# Mutating a minibinder against NADH-quinone oxidoreductase subunit C

The starting design is a 76-residue minibinder with four helices, lying against loops and short helical stretches of its target, NADH-quinone oxidoreductase subunit C from Methanomicrobiales.

Starting binder: SLFYYLYYYFNSGDKKKFLKVFEKIIKEYKDYNKSLFAFYMAPQFDQKHPKKFSEKDYKKIDKLFDKLIKEYKKNR

Target: MTRQALSAEQIAVILQKNGPKSIHDVRTEVWAEGLKKTTVASIWLRTTPADLVATLETVIDIDYPHLAVVSGVDTGDAVELLYHMQVFYGIRGAEVNITIAVPVPKKNLVVPTISHLIPGAVYTEREKQEMLGVTVAGIPDPRGLFLPADFPEGVYPWRKDETGITEDMVNHLWASGRPGDRPAPPVKPKEKKVRKPKEPATENAASKETIPAESPASEPAPAPAPDAPDIADVPEPEVNTNGE

A model of the two together, with the target as the first chain:
Amino acid sequence: MTRQALSAEQIAVILQKNGPKSIHDVRTEVWAEGLKKTTVASIWLRTTPADLVATLETVIDIDYPHLAVVSGVDTGDAVELLYHMQVFYGIRGAEVNITIAVPVPKKNLVVPTISHLIPGAVYTEREKQEMLGVTVAGIPDPRGLFLPADFPEGVYPWRKDETGITEDMVNHLWASGRPGDRPAPPVKPKEKKVRKPKEPATENAASKETIPAESPASEPAPAPAPDAPDIADVPEPEVNTNGE
Amino acid sequence: SLFYYLYYYFNSGDKKKFLKVFEKIIKEYKDYNKSLFAFYMAPQFDQKHPKKFSEKDYKKIDKLFDKLIKEYKKNR
């Protein structure tokens, strides 16, 4: 009732007790960070696509979370989605990071939207559909965000299998797109496929409204500013599980 | 994070910053698929915006692409 902060260990117990049985691989970590020795607490857990919403509801019963980002990685047989959030957000010394990992099998690349619980999730969900080929069932706005309108259908830039971007695709674009007026590419037998084009109107004006949430925590760096130092920060390992 | 800046500068048309972020993505992530995507986006930038890549820009990009492909074929 009162918004009294809980430790990561207390939260992990509540999630395992009150959440779906599929919650597993639960780990907690607490450390001090930075010169001021600020406490940082994290919980990692895994669940299934079917139980994602119920798992999130269990988190919401503890404290309504701030969703930082959904990241995703092609792990081979699955695309694993990571829902990065914080509870007790904005309470100094009390914030707890929670990462809900959801392996989505490539045999059935479907996960439910969480936008009915956290409306701000829609943009990062749209990105995962576009970049990884995951279907986010029930998403209120399925339009693409970033890929060009003529991007080949069925190609997903973050995939590591045959549906990803290939060297030949890049070579073809460089041969045809250079200012030296290269001839049109001679062959693209399958390229007539059209991406599910629900977004003819999203032509990028939207790109400046919300930085795509592929990084774990949105640095205030939406853009702009000076090109050097601040941007040269730390690339977050959004997909470091990706092969490193 | 770097891809957020790549998307931003891709849409805004800021060539200098786009190319700077492009190069950082290639050098810092060291990830073949992410690098290929950046190389896919670069010619789209040039076609989309009035400020075109110079010949010098293209030579630099070609050199980076050759290096990526050589490293991938060596052991990936």

The binder's third helix sets Leu36, Phe37 and Tyr40 on a largely nonpolar patch around target Ile165. Its first helix meets target Phe146 and Trp158, and its fourth helps enclose target Trp174. All structures and binding effects here are computed predictions, not laboratory findings. Each mutant is made from the best design so far, the incumbent, and compared with it.

## Tyr9Phe

What happens when position 9, in the binder's first helix, loses its hydroxyl?

Predicted affinity is about the same, and the starting design stays. Neither ring keeps contact with the target, so the hydroxyl probably matters little. In a shifted pose, binder Ser1 gains a hydrogen bond to target Glu127, while binder Tyr58 leaves target Pro179.

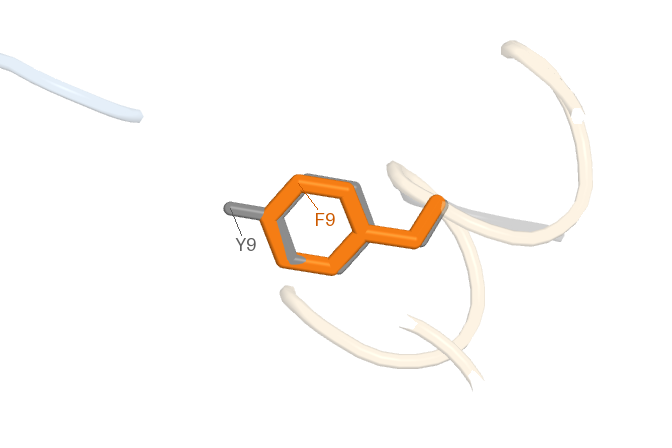
Tyr9Phe, with the old side chain gray and the new one orange; target residues, blue in other close-ups, are too distant to appear. Each close-up shows one of several predicted models, with close polar atoms joined by dashes; the text goes by what most predictions agree on, which may be fewer bonds.

## Leu36Lys

How does lysine fare in place of leucine in the third helix?

It is predicted to impair binding and is dropped. Leu36 rests against target Ile165, Thr166 and Val170, where a charged group would probably lose water without finding a partner. This remains an inference, since the mutant cannot be placed reliably on the target.

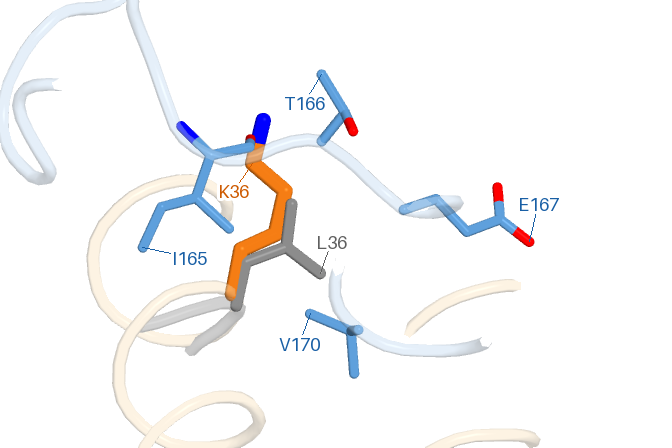
Leu36Lys, overlaid on the earlier pose beside target Ile165, Thr166, Glu167 and Val170.

## Tyr5Leu

Does it matter whether binder position 5 is aromatic or aliphatic?

The exchange is computed to be about neutral, so tyrosine stays. Neither side chain holds on to the target from this first-helix position, although the pose moves.

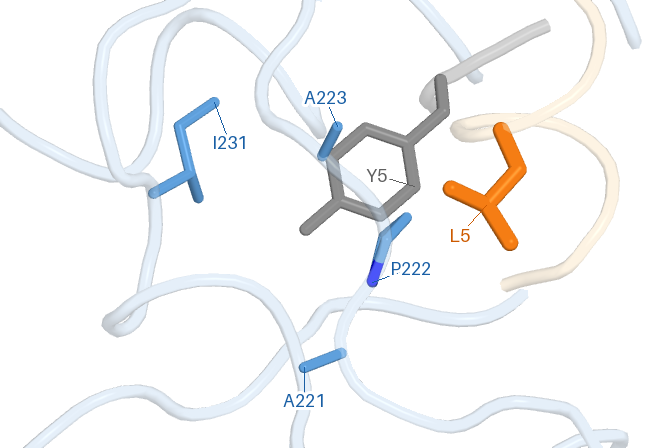
Tyr5Leu, with target Ala221, Pro222, Ala223 and Ile231.

## Gln47Lys

What does a positive charge do late in the third helix?

This mutant is a better predicted binder and becomes the incumbent. Gln47 only brushes target Gly177, and Lys47 similarly grazes target Asp150. As the binder resettles, its Asp31 forms a salt bridge with target Lys160. The gain may reflect that bridge as well as attraction between Lys47 and the acidic Asp150.

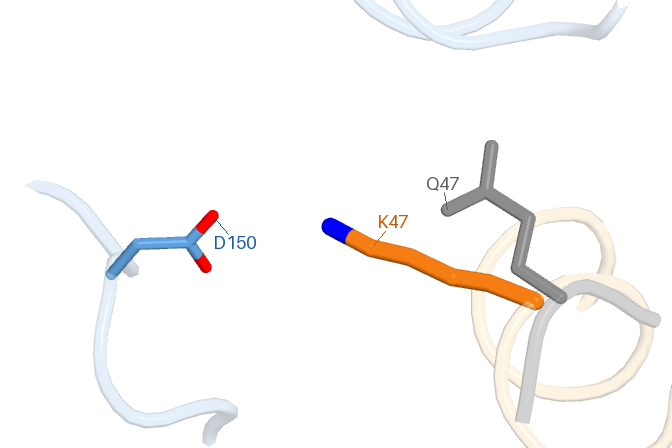
Gln47Lys, with target Asp150.

## Gln44Asp

How does a shorter, acidic side chain fare one helical turn earlier?

Predicted affinity is lower, and glutamine is retained. Gln44 lies against target Pro148 and Leu173, whereas the mutant has no dependable modelled placement. Aspartate plausibly offers too little reach and too much charge for these nonpolar neighbors.

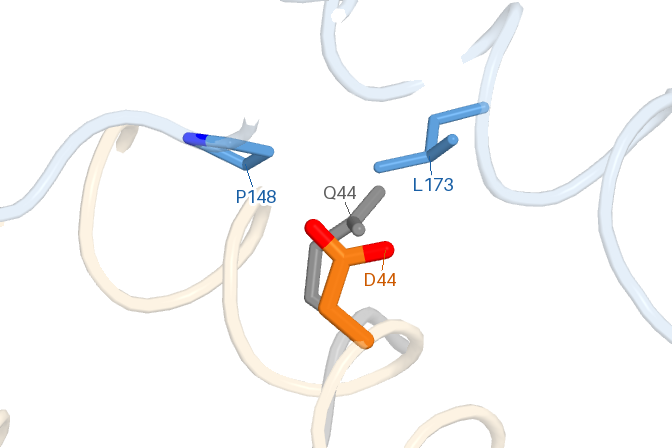
Gln44Asp, overlaid on the earlier pose beside target Pro148 and Leu173.

## Pro43Ala

What follows from exchanging the third helix's proline for alanine?

The mutation is predicted to improve binding greatly and is carried forward. Alanine touches the same target residues as proline, Leu173 and Trp174, but the surrounding interface grows. Binder Lys47 reaches Leu173, binder Phe53 meets Trp174, and the backbone of binder Asp46 hydrogen-bonds to target Arg182. Proline lacks the amide hydrogen that a regular helix uses, so alanine may let this helix settle into a better fit.

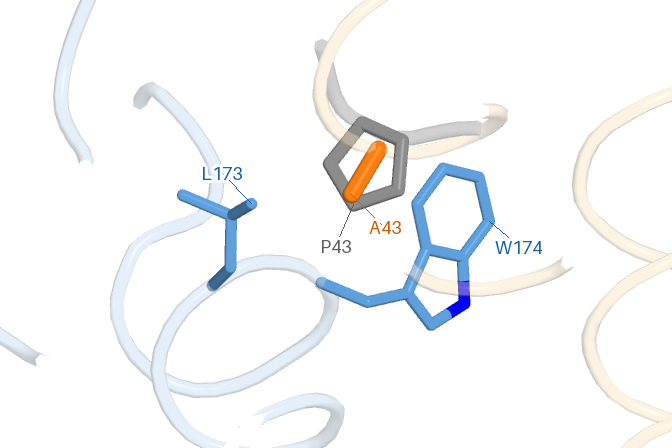
Pro43Ala, with target Leu173 and Trp174.

## Tyr9Leu/Asn33Gln/Lys47Trp

What is the effect of a leucine in the first helix, together with a longer amide and a tryptophan in the third?

The mutant is far inferior by the score and is discarded. Position 9 remains off the interface. Gln33 keeps asparagine's hydrogen bond to the backbone of target Arg159, adds one to that of Pro157, and touches Trp158. Trp47 abandons lysine's target partners, Leu173 and Gly177, for Arg182 and Pro183.

Elsewhere, binder Asp31, Phe37 and Gln44 lose contact with target Lys160, Ile165 and Pro148, respectively. The larger side chains may pull the binder off its central patch, but no single mutation can be blamed.

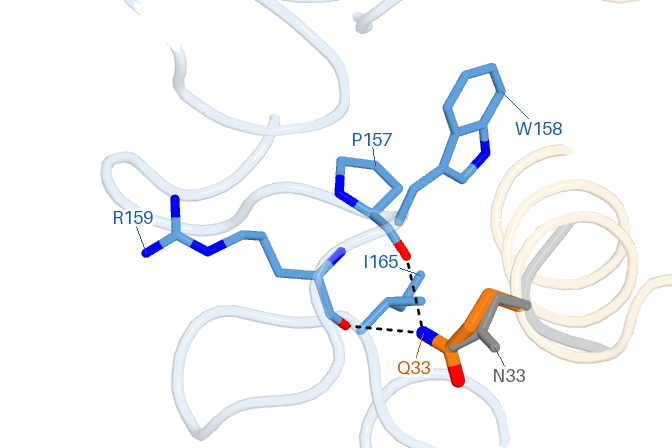
Asn33Gln, with target Pro157, Trp158, Arg159 and Ile165.

## Phe10Glu/Lys34Trp/Ala43Val

How does the binder respond to an acid in its first helix and two bulkier residues in its third?

The combination is computed to be strongly unfavorable, so the incumbent stands. Position 10 has no lasting target contact in either form. Trp34 meets target Trp158 as lysine does, and Val43 keeps alanine's contacts with target Leu173 and Trp174. However, binder Gln44 and Lys47 come away from Leu173, and binder Asp46 loses its backbone hydrogen bond to target Arg182. Valine branches close to the backbone and could disturb the helix's seating, though its effect is not isolated.

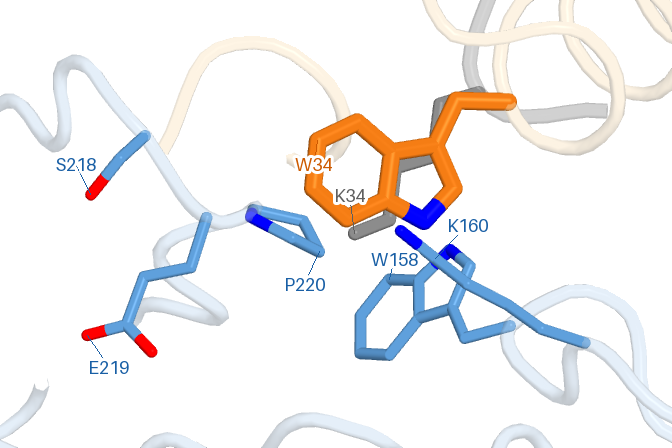
Lys34Trp, with target Trp158, Lys160, Ser218, Glu219 and Pro220.

## Asn11Lys/Lys24Val/Tyr40His

What comes of one mutation in each of the first three helices?

The result is a poorer predicted binder, which is set aside. Positions 11 and 24 have no steady target partners before or after, and His40 retains tyrosine's contacts with target Phe151, Ile165 and Leu173. The contacts therefore do not explain the decline. A smaller, more polar ring may cover this patch less well, or the other mutations may unsettle the fold.

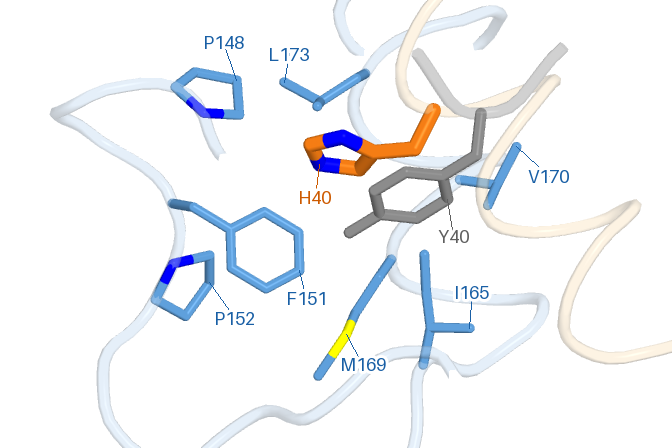
Tyr40His, with target residues including Phe151, Ile165, Met169 and Leu173.

## Phe10Tyr/Ser35Asn/Asp46Asn

What happens with an added hydroxyl in the first helix and two new asparagines in the third?

Predicted affinity is higher, and all three mutations enter the incumbent. Tyr10 reaches target Pro148, which phenylalanine does not, while position 35 stays clear of the target. Position 46 gives up its salt bridge and other contacts with target Arg182, instead leaning on Trp174 and hydrogen-bonding to the backbone of Gly177.

In the new pose, binder Tyr40 gains target Val170, and binder Lys47 trades target Leu173 for a salt bridge with Asp150. Binder Tyr58 moves from target Arg182 to Arg178. Contacts near the central patch may be worth more than those around Arg182, but the credit belongs to the set.

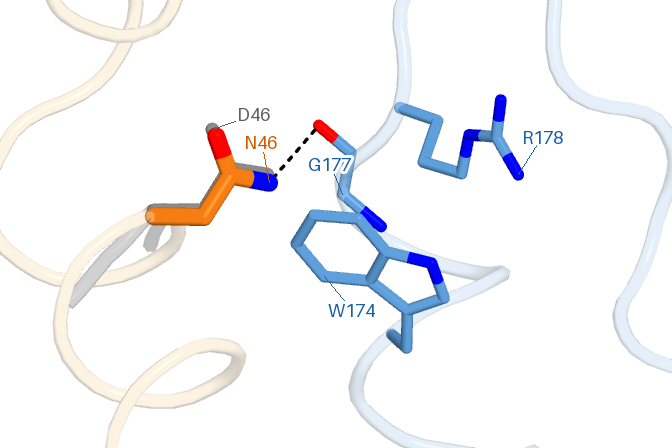
Asp46Asn, with target Trp174, Gly177 and Arg178.

## Gln44Met

How does methionine compare with glutamine at position 44 of the third helix?

The two are about level by the score, so the incumbent is unchanged. Methionine preserves the packing against target Pro148 and Leu173 but loses glutamine's hydrogen bond to target Asp150. Binder Tyr7 also picks up target Leu145. Nonpolar contact may make up for the missing bond.

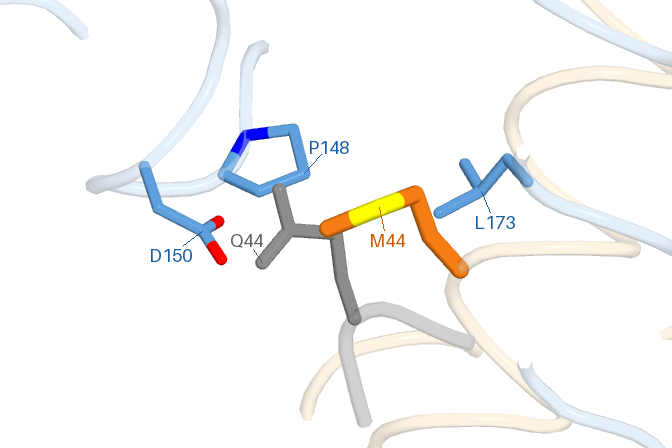
Gln44Met, with target Pro148, Asp150 and Leu173.

## Tyr4Glu/Asn33Arg/Lys47Glu

What do three changes of charge across the first and third helices do?

Together they are predicted to impair binding severely, and none is kept. Glu4 touches target Phe146, as tyrosine does, and adds Tyr123. Arg33 maintains the hydrogen bond to the target backbone at Arg159 and adds another at Ile165. Glu47, however, puts a negative charge beside target Asp150 in place of a salt bridge, and binder Gln44 loses its hydrogen bond to that aspartate. Repulsion is a plausible contributor, although the other two mutations may also cost something.

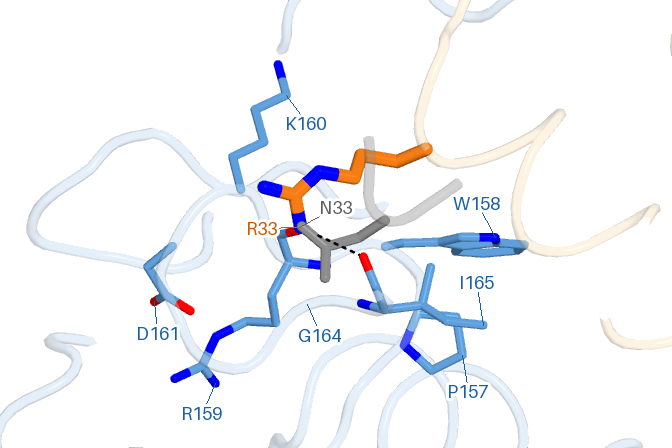
Asn33Arg, with target residues including Trp158, Arg159, Lys160 and Ile165.

## Tyr8Ala

What is the effect of trimming a first-helix tyrosine to alanine?

Predicted binding is essentially unchanged, and Tyr8 remains. Its ring only skims target Ile231, so alanine, which makes no stable contact, probably gives up little.

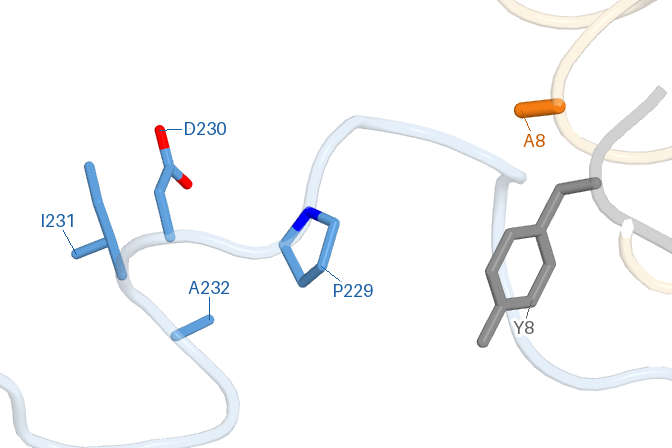
Tyr8Ala, with target Pro229, Asp230, Ile231 and Ala232.

## Ser1Gly

Does the side chain of the binder's first residue matter?

Its removal is computed to make little difference and is not adopted. Serine has only glancing contact with target Glu127 and Phe146, and glycine has none that persists. Binder Tyr5 meets target Val234 in the altered pose, with no evident benefit.

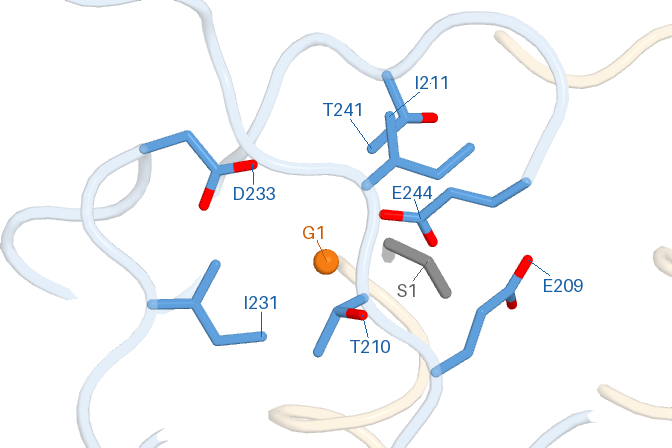
Ser1Gly, with target residues including Glu209, Ile211, Ile231 and Asp233.

## Glu28Arg/Gln44Met/Pro50Ala

What if methionine at position 44 comes with a charge reversal in the second helix and an alanine in place of a loop proline?

This mutant is superior by the score and becomes the incumbent. Positions 28 and 50 make no sustained target contact in either version. Met44 keeps target Leu173, leaves Pro148, and lies against Phe151 and Asp150 without glutamine's hydrogen bond. Binder Tyr10 now hydrogen-bonds to Asp150 and binder Tyr7 covers Pro148, while binder Lys47 loses its salt bridge.

Since Gln44Met alone is about neutral, the gain seems to require at least one of its companions, perhaps through an effect on the binder's shape.

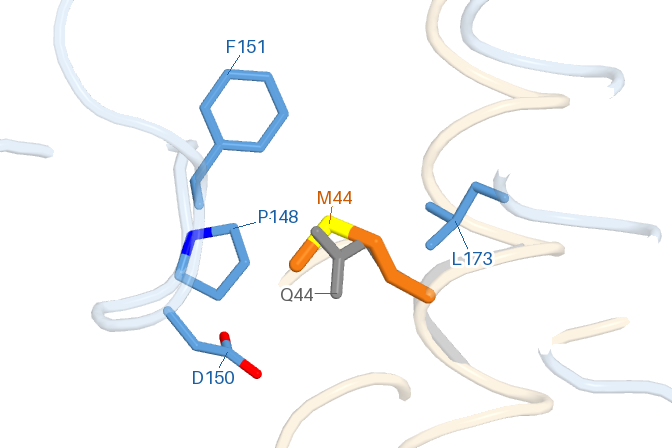
Gln44Met in the triple mutant, with target Pro148, Asp150, Phe151 and Leu173.

## The final design and what the target favors

This last incumbent is the best overall and a far better predicted binder than the start, with a confidently modelled interface. It carries Phe10Tyr/Glu28Arg/Ser35Asn/Pro43Ala/Gln44Met/Asp46Asn/Gln47Lys/Pro50Ala.

Final binder: SLFYYLYYYYNSGDKKKFLKVFEKIIKRYKDYNKNLFAFYMAAMFNKKHAKKFSEKDYKKIDKLFDKLIKEYKKNR

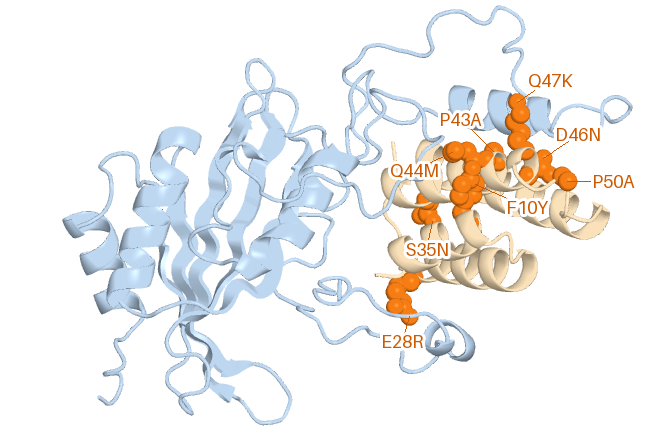
The final complex, with the target pale blue, the binder pale orange and side chains that differ from the start as orange spheres.

The predictions favor a nonpolar face on the binder's third helix, where Leu36, Phe37 and Tyr40 cover the patch around target Phe151, Ile165 and Val170. The clearest single preference is for small, helix-friendly alanine at binder position 43, against target Leu173 and Trp174. Position 44 suits a long, uncharged side chain, either glutamine or methionine.

On the flanks, binder Phe3 and Tyr7 meet target Trp158 and Phe146, binder Phe53, Tyr58 and Ile61 surround target Trp174, and binder Asp62 pairs with target Arg178, although no mutant tests these positions. The predictions also favor Lys47 and, as parts of one combination, Tyr10 and Asn46.

They disfavor lysine at binder position 36, proline at 43 and aspartate at 44. Histidine at 40, valine at 43 and glutamate or tryptophan at 47 are suspect too, on the weaker evidence of combined mutations. New local contacts are no assurance of higher predicted affinity when established ones are lost.